User: The target is the Thoeris protein ThsB TIR-like domain-containing protein from Pseudomonadota.

Target sequence: MSLHQVHVFISHSWTYSGHYKTISSWIFDNNWRFGQAVVDFRNYSVPETNPILDAPNDKMLKEAIHRQIARSHVIVIPTGMYTHYSKWIGKEIDGSVQFGKPILAVNLRGAQRTASVVGRAASDFVAWNSSSVVTGIWNLYNQ

Starting antibody Fv, numbered sequentially along each chain: VH: QVQLLESGAVLARPGTSVKISCKASGFKLTNYNIHWVKQRPGQGLEWIGGNYLRLDKTMYDPKFQGRVTITADTSTSTVFMELSSLRSEDTAVYYCARQHYVTLAYWGQGTLVTVSS VL: DIQMTQSPSSLSASVGDRVTITCKASQDIDDVLSWYQQKPEKAPKSLIYYADSLEDGVPSRFSGSGSGTDYTLTISSLQPEDFATYYCLQIYKFPLTFGGGTKVEIK

Backbone model:
Amino acid sequence: MSLHQVHVFISHSWTYSGHYKTISSWIFDNNWRFGQAVVDFRNYSVPETNPILDAPNDKMLKEAIHRQIARSHVIVIPTGMYTHYSKWIGKEIDGSVQFGKPILAVNLRGAQRTASVVGRAASDFVAWNSSSVVTGIWNLYNQ
Amino acid sequence: QVQLLESGAVLARPGTSVKISCKASGFKLTNYNIHWVKQRPGQGLEWIGGNYLRLDKTMYDPKFQGRVTITADTSTSTVFMELSSLRSEDTAVYYCARQHYVTLAYWGQGTLVTVSS
Amino acid sequence: DIQMTQSPSSLSASVGDRVTITCKASQDIDDVLSWYQQKPEKAPKSLIYYADSLEDGVPSRFSGSGSGTDYTLTISSLQPEDFATYYCLQIYKFPLTFGGGTKVEIK
Repeated sequence: MSLHQVHVFISHSWTYSGHYKTISSWIFDNNWRFGQAVVDFRNYSVPETNPILDAPNDKMLKEAIHRQIARSHVIVIPTGMYTHYSKWIGKEIDGSVQFGKPILAVNLRGAQRTASVVGRAASDFVAWNSSSVVTGIWNLYNQ
Repeated sequence: QVQLLESGAVLARPGTSVKISCKASGFKLTNYNIHWVKQRPGQGLEWIGGNYLRLDKTMYDPKFQGRVTITADTSTSTVFMELSSLRSEDTAVYYCARQHYVTLAYWGQGTLVTVSS
Repeated sequence: DIQMTQSPSSLSASVGDRVTITCKASQDIDDVLSWYQQKPEKAPKSLIYYADSLEDGVPSRFSGSGSGTDYTLTISSLQPEDFATYYCLQIYKFPLTFGGGTKVEIK
């Protein structure tokens, strides 16, 4: 039996806060095992209580996002964009690539097209369900 | 196994150009950043630039901007660095390196470029 | 550009000595710093990433510490194979910049 702590950054570029909360609960509210590995997933997203979530300063937003991504092992983002959060996804992708982090792109239900920047930058794509997402994170962590 | 194999040593005259290759094996080139690093004899390491294929982007140190071109051929899993208008101070070993997280984890064996009049 | 000031530029030490090498960044780099070992005529080898995380296969006598602008590489008990030149690198901001190097020589 081996114990692993895996730092996960979840994008705030989801269409609804419900999506963010759902995927967060899938990853962090359960104990996960993969064979003999016991995995402790830790949330390294920008905290919901961070005042930067409401701040207008683009530089401050970039720095907050990049700080958390630099400390993460795997980055989880949506494959399409439904909202006005496009300034987040660009910074999340740029930071992830700059700091050499794998990106797991999660397909949301419905007919959303994958943004070309996500298609180029993503390391893997998974469907919207807990087992696919969590297994995808574990697979990328072990690459 | 991750490997980076660089092209052989080059003897060049001032004012000419050199193009160095870095052939990658054991990984998909398009998933990783590849960097180029210069080291003059007896001197330290100096970053030249990097190919950030996941962003379709190449970045250069300003000291080399205009003289260096970094390109990739994904069909042959090869990254290239071309240095033009060669000078004596360009005599150096040139390394390619693959990034893993916040480190340059895998290195080529280095390519010696000698610029002599 | 972020300048990385590495000191000392060289040092002489005996097997068994504790060796300390420092890098100072001209601005905060949020621990996005790595350490490399290079032996003559060889490519650099990554030792430590994210300021204090050892690469796989690196002996535990190597450790990294620091934060903000000030970072340290420590070799707790120098071994014969540790005589080499050591470099730090920041990738926090473009352009990527190395420290000037520290040559560790046998006394």

Expert: Every structure and every effect of an edit described here is a computed prediction, not a measurement.

User: Does binding survive heavy L53D + heavy H100T + light Y92L intact?

Expert: No, it is predicted to weaken, so the starting design remains the parent sequence. Heavy D53 gains a salt bridge and a backbone hydrogen bond with target R120, which the leucine only grazes. Light L92 keeps its backbone bond to target Q98 and adds packing against F99, while heavy T100 loses a faint contact with target Q143. These mostly favorable changes do not explain the decline.

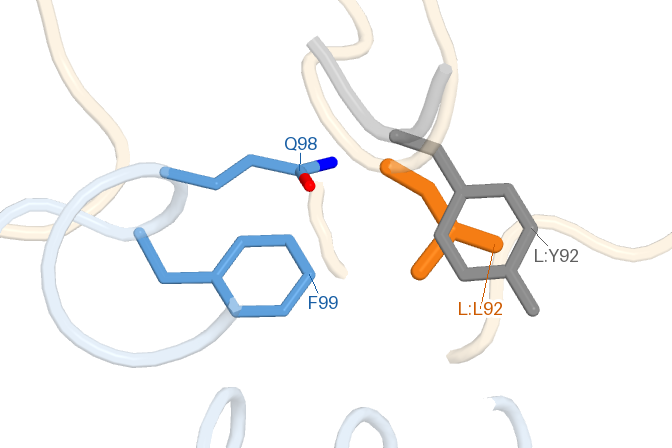
Light Y92L beside target Q98 and F99, with the old side chain gray, the new one orange and target residues blue. The close-ups each come from a single predicted structure, whose polar contacts are dashed; the text goes by what most predictions agree on, which may be fewer bonds.

User: Does the light D30Y candidate outperform the parent sequence at binding?

Expert: Yes, it is predicted to, and the edit is carried forward. Light D30 forms salt bridges with target R67 and R71, both on a helix. Tyrosine gives these up but still rests against R67, so a broad ring may suit that arginine better than a negative charge does.

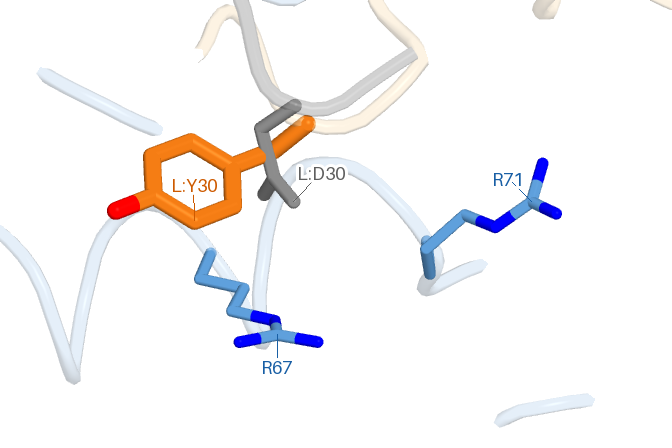
Light D30Y with target R67 and R71.

User: What is your best estimate of whether heavy Y101S strengthens, weakens or preserves binding?

Expert: It preserves it, by this estimate, and the parent sequence stays. In CDR-H3, heavy Y101 lies against target H73 and K101 and hydrogen-bonds to the H73 backbone. Serine replaces all that with a hydrogen bond to target K101, suggesting that the ring is dispensable.

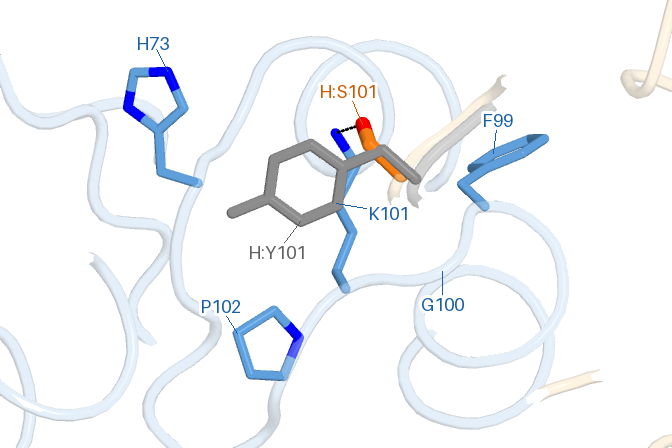
Heavy Y101S near target H73, G100 and K101.

User: How would you describe the impact of heavy R54E on binding?

Expert: Strongly negative, the prediction says, so the edit is dropped. Heavy R54, in CDR-H2, packs against target V97 and A121 and hydrogen-bonds to the backbones of K101 and A121. With glutamate, the antibody cannot be placed reliably. A plausible reason is that arginine donates hydrogen bonds to backbone carbonyls, which the shorter, negative glutamate cannot do.

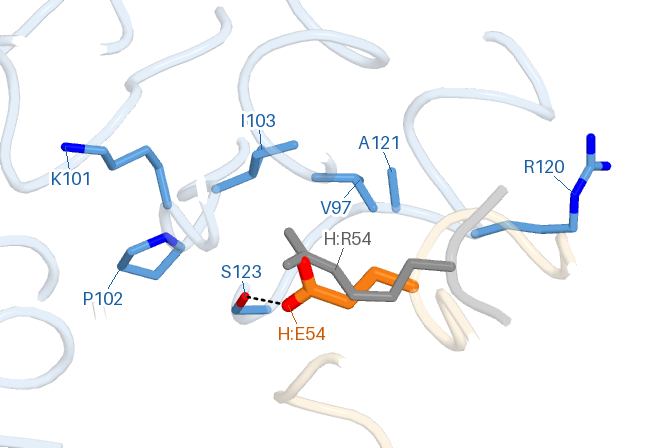
Heavy R54E with target V97, K101 and A121.

User: Is the effect of heavy L55A + heavy D56G + light Y92L on affinity positive, negative or null?

Expert: Negative, by a large predicted margin, and none is kept. Heavy A55 still meets target V97 but lacks the leucine's contact with D94, and heavy G56 loses most of the aspartate's packing against target R120. Light L92 again reaches target F99, and heavy K57 gains a salt bridge to target D94. Trimming CDR-H2 may cost more than these gains repay, though no edit is isolated.

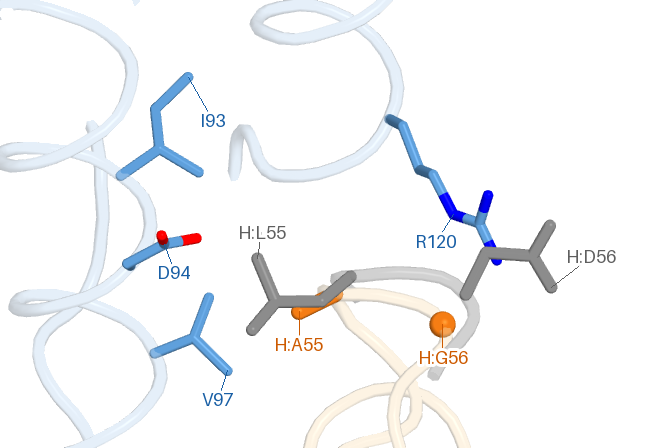
Heavy L55A + heavy D56G beside target D94, V97 and R120.

User: Does binding survive heavy Y52S + heavy L53R + heavy L55I intact?

Expert: No, modelled binding weakens, so the parent sequence stands. Heavy Y52 covers target V97 and Q98, whereas serine only brushes V97. Heavy R53 brings a positive charge close to target R120, and heavy I55 keeps target V97 but loses D94. Lost packing and charge repulsion could both contribute.

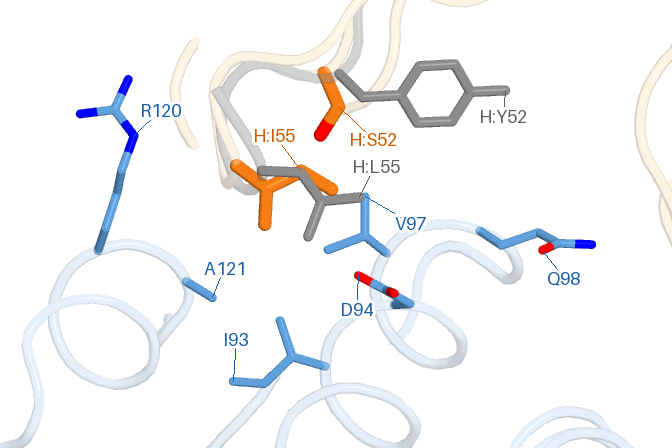
Heavy Y52S + heavy L55I near target D94, V97 and Q98.

User: Does the light Y92W candidate outperform the parent sequence?

Expert: Yes, it is predicted to bind better and becomes the parent sequence. Tryptophan keeps this CDR-L3 position's backbone hydrogen bond to target Q98 and adds packing against the helical target residues E63, H66, R67 and F99. That wider coverage apparently outweighs the loss of hydrogen bonds from light Y50 to target A70 and K101.

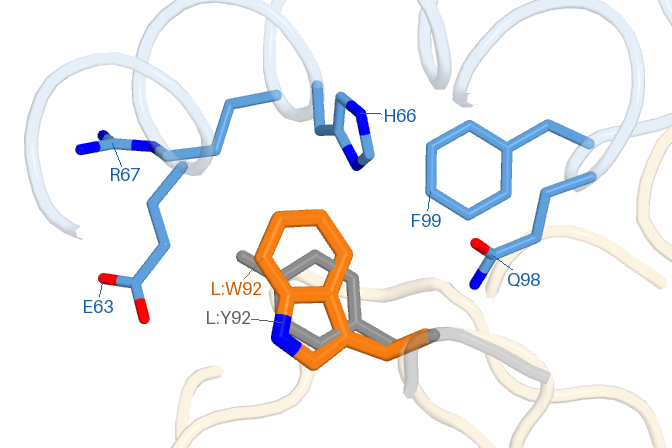
Light Y92W among target E63, H66, R67, Q98 and F99.

User: By your best estimate, does heavy R54Y + heavy L55H + light Y30H strengthen, weaken or preserve binding?

Expert: It weakens it greatly, by this estimate, and is discarded. Heavy Y54 packs and hydrogen-bonds with target S123 in place of the arginine's bonds to the K101 and A121 backbones. Heavy H55 trades target D94 for A121, and light H30 only skims target R67, where tyrosine packs. Heavy D56 also leaves target R120, although light D31 gains a salt bridge to target R71. Losing the arginine is a likely contributor, but the edits cannot be separated.

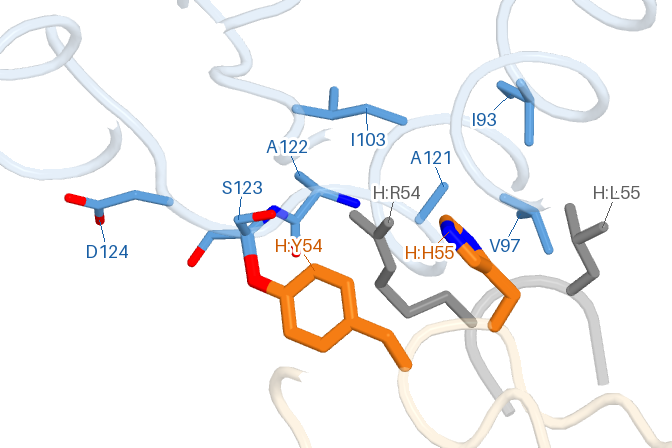
Heavy R54Y + heavy L55H with target V97, A121 and S123.

User: How would you describe the impact of heavy N31L + heavy Y101G + heavy V102L?

Expert: Positive for predicted binding, and all three enter the parent sequence. Heavy G101 exchanges the tyrosine's contacts with target H73 and K101 for a backbone-to-backbone hydrogen bond with target G100. Heavy L102 keeps the valine's contact with target F99 and extends to K101. Heavy L31 grazes target A122 and S123, where asparagine makes no steady contact. Glycine may let CDR-H3 settle closer, but the credit belongs to the combination.

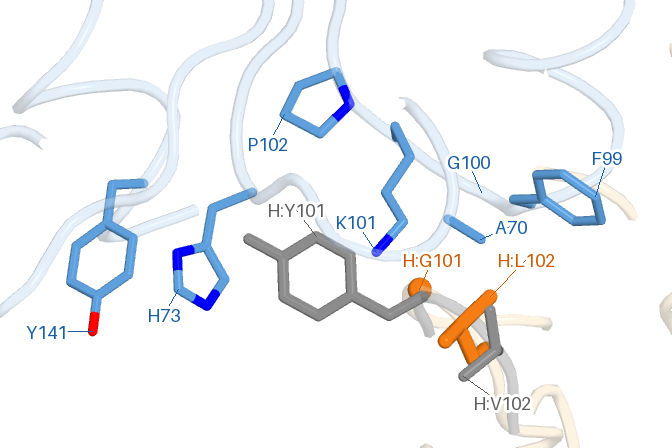
Heavy Y101G + heavy V102L beside target H73, F99, G100 and K101.

User: Is the effect of heavy L102N on affinity positive, negative or null?

Expert: Essentially null, as computed, so leucine stays. Asparagine swaps packing against target F99 and K101 for a hydrogen bond to the target A70 backbone. Light Y50 also regains contact with target A70, while heavy L55 loses target D94. The gains and losses seem to balance.

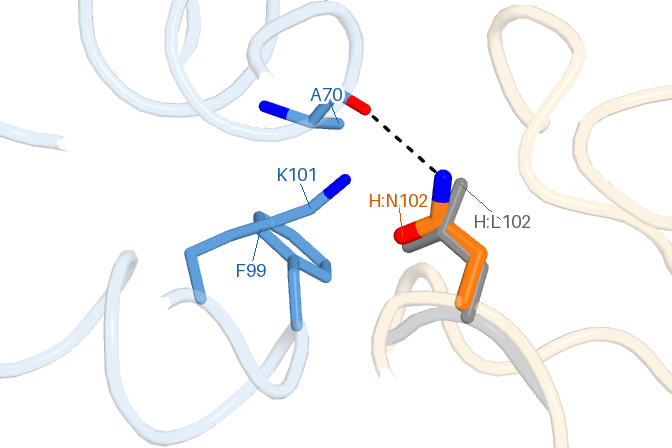
Heavy L102N with target A70, F99 and K101.

User: Does binding survive light K93T intact?

Expert: Yes, it is predicted to stay about the same, and the parent sequence keeps its lysine. Light K93 forms a salt bridge with target E63, while threonine merely brushes target Q98, and light Y50 picks up target A70. The salt bridge therefore looks nonessential.

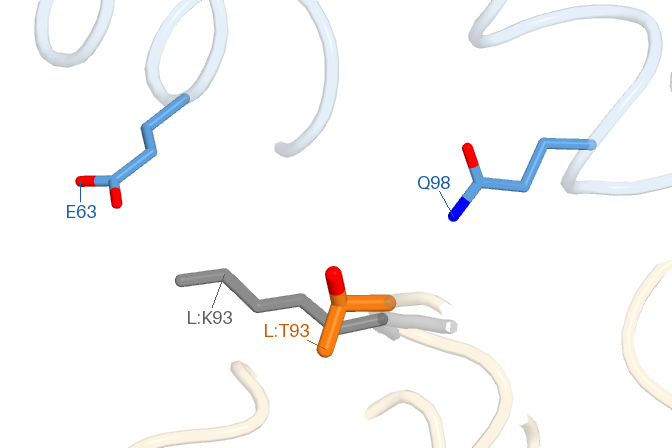
Light K93T near target E63 and Q98.

User: Does the heavy N33F + heavy L102E + light W92T candidate outperform the parent sequence?

Expert: No, it is predicted to bind far worse and is set aside. No reliable binding arrangement emerges, so its contacts are unknown. Phenylalanine cannot make heavy N33's hydrogen bond to the target V97 backbone, glutamate puts a charge where heavy L102 meets target F99, and threonine lacks light W92's broad surface. Any of these could matter.

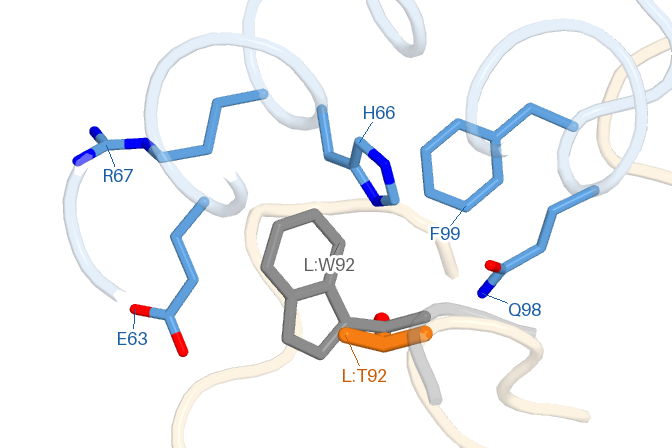
Light W92T, laid onto the parent sequence's pose, with target E63, H66, R67, Q98 and F99.

User: Would you estimate that light V32F strengthens, weakens or preserves binding?

Expert: It weakens it, by this estimate, so valine remains. Light V32 sits against target F99, but phenylalanine meets target A70 instead. Light Y50 loses its packing against target R71, and light I91 its backbone hydrogen bond to target Q98. The ring is probably too bulky here and displaces its neighbors.

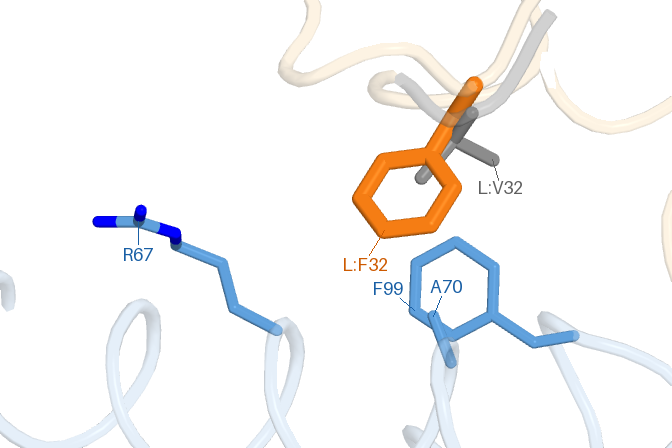
Light V32F beside target R67, A70 and F99.

User: How would you describe the impact of heavy R54W?

Expert: Negative for predicted binding, and the edit is not kept. Tryptophan only grazes target R120, losing the arginine's packing and hydrogen bonds. Heavy L55 also comes away from target D94 and V97, and heavy D56 from target R120. Bulk alone seems unable to replace arginine's flexible reach and hydrogen-bonding tip.

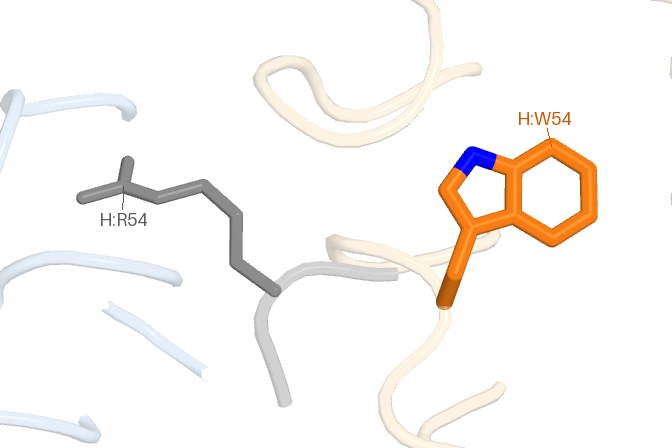
Heavy R54W, with the old binder laid onto the new pose and no target residue close enough to draw.

User: Which design is best overall?

Expert: The one carrying heavy N31L + heavy Y101G + heavy V102L + light D30Y + light Y92W. It is predicted to bind far better than the start, with a confidently modelled interface.

Final sequence: VH: QVQLLESGAVLARPGTSVKISCKASGFKLTLYNIHWVKQRPGQGLEWIGGNYLRLDKTMYDPKFQGRVTITADTSTSTVFMELSSLRSEDTAVYYCARQHGLTLAYWGQGTLVTVSS VL: DIQMTQSPSSLSASVGDRVTITCKASQDIYDVLSWYQQKPEKAPKSLIYYADSLEDGVPSRFSGSGSGTDYTLTISSLQPEDFATYYCLQIWKFPLTFGGGTKVEIK

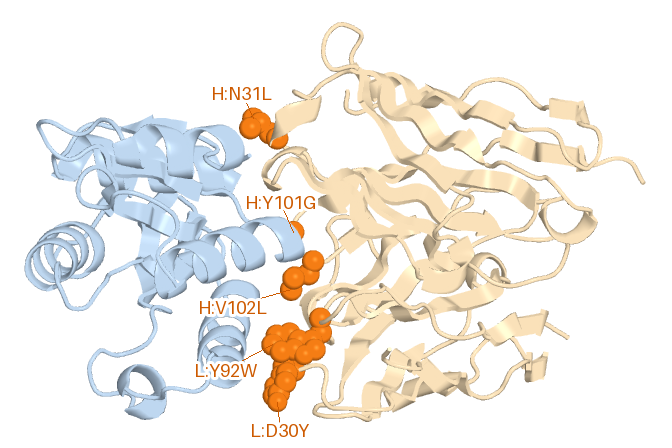
The whole final complex, with the target pale blue, the binder pale orange and side chains that differ from the start as orange spheres.

User: What does this target want from a binder?

Expert: The predictions favor hydrogen bonds to the target backbone from V97 to K101, surrounded by close packing. Heavy N33, R54, Q99 and G101 supply these bonds, with the clearest evidence for R54. Heavy Y52, L55 and D56 cover target D94, V97 and R120 and appear worth keeping, though they change only in combinations.

On the light chain, the predictions favor tyrosine at 30 against target R67, tryptophan at 92 across target E63, H66, R67 and F99, and a compact valine at 32. There is more freedom at heavy 101, which accepts small residues, heavy 102, which takes leucine or asparagine, and light 93, which takes lysine or threonine.

They argue against replacing heavy R54 with an acidic or aromatic residue, crowding light 32 and, less certainly, trimming CDR-H2 or placing a positive charge beside target R120. An added salt bridge alone is a poor guide to predicted binding here.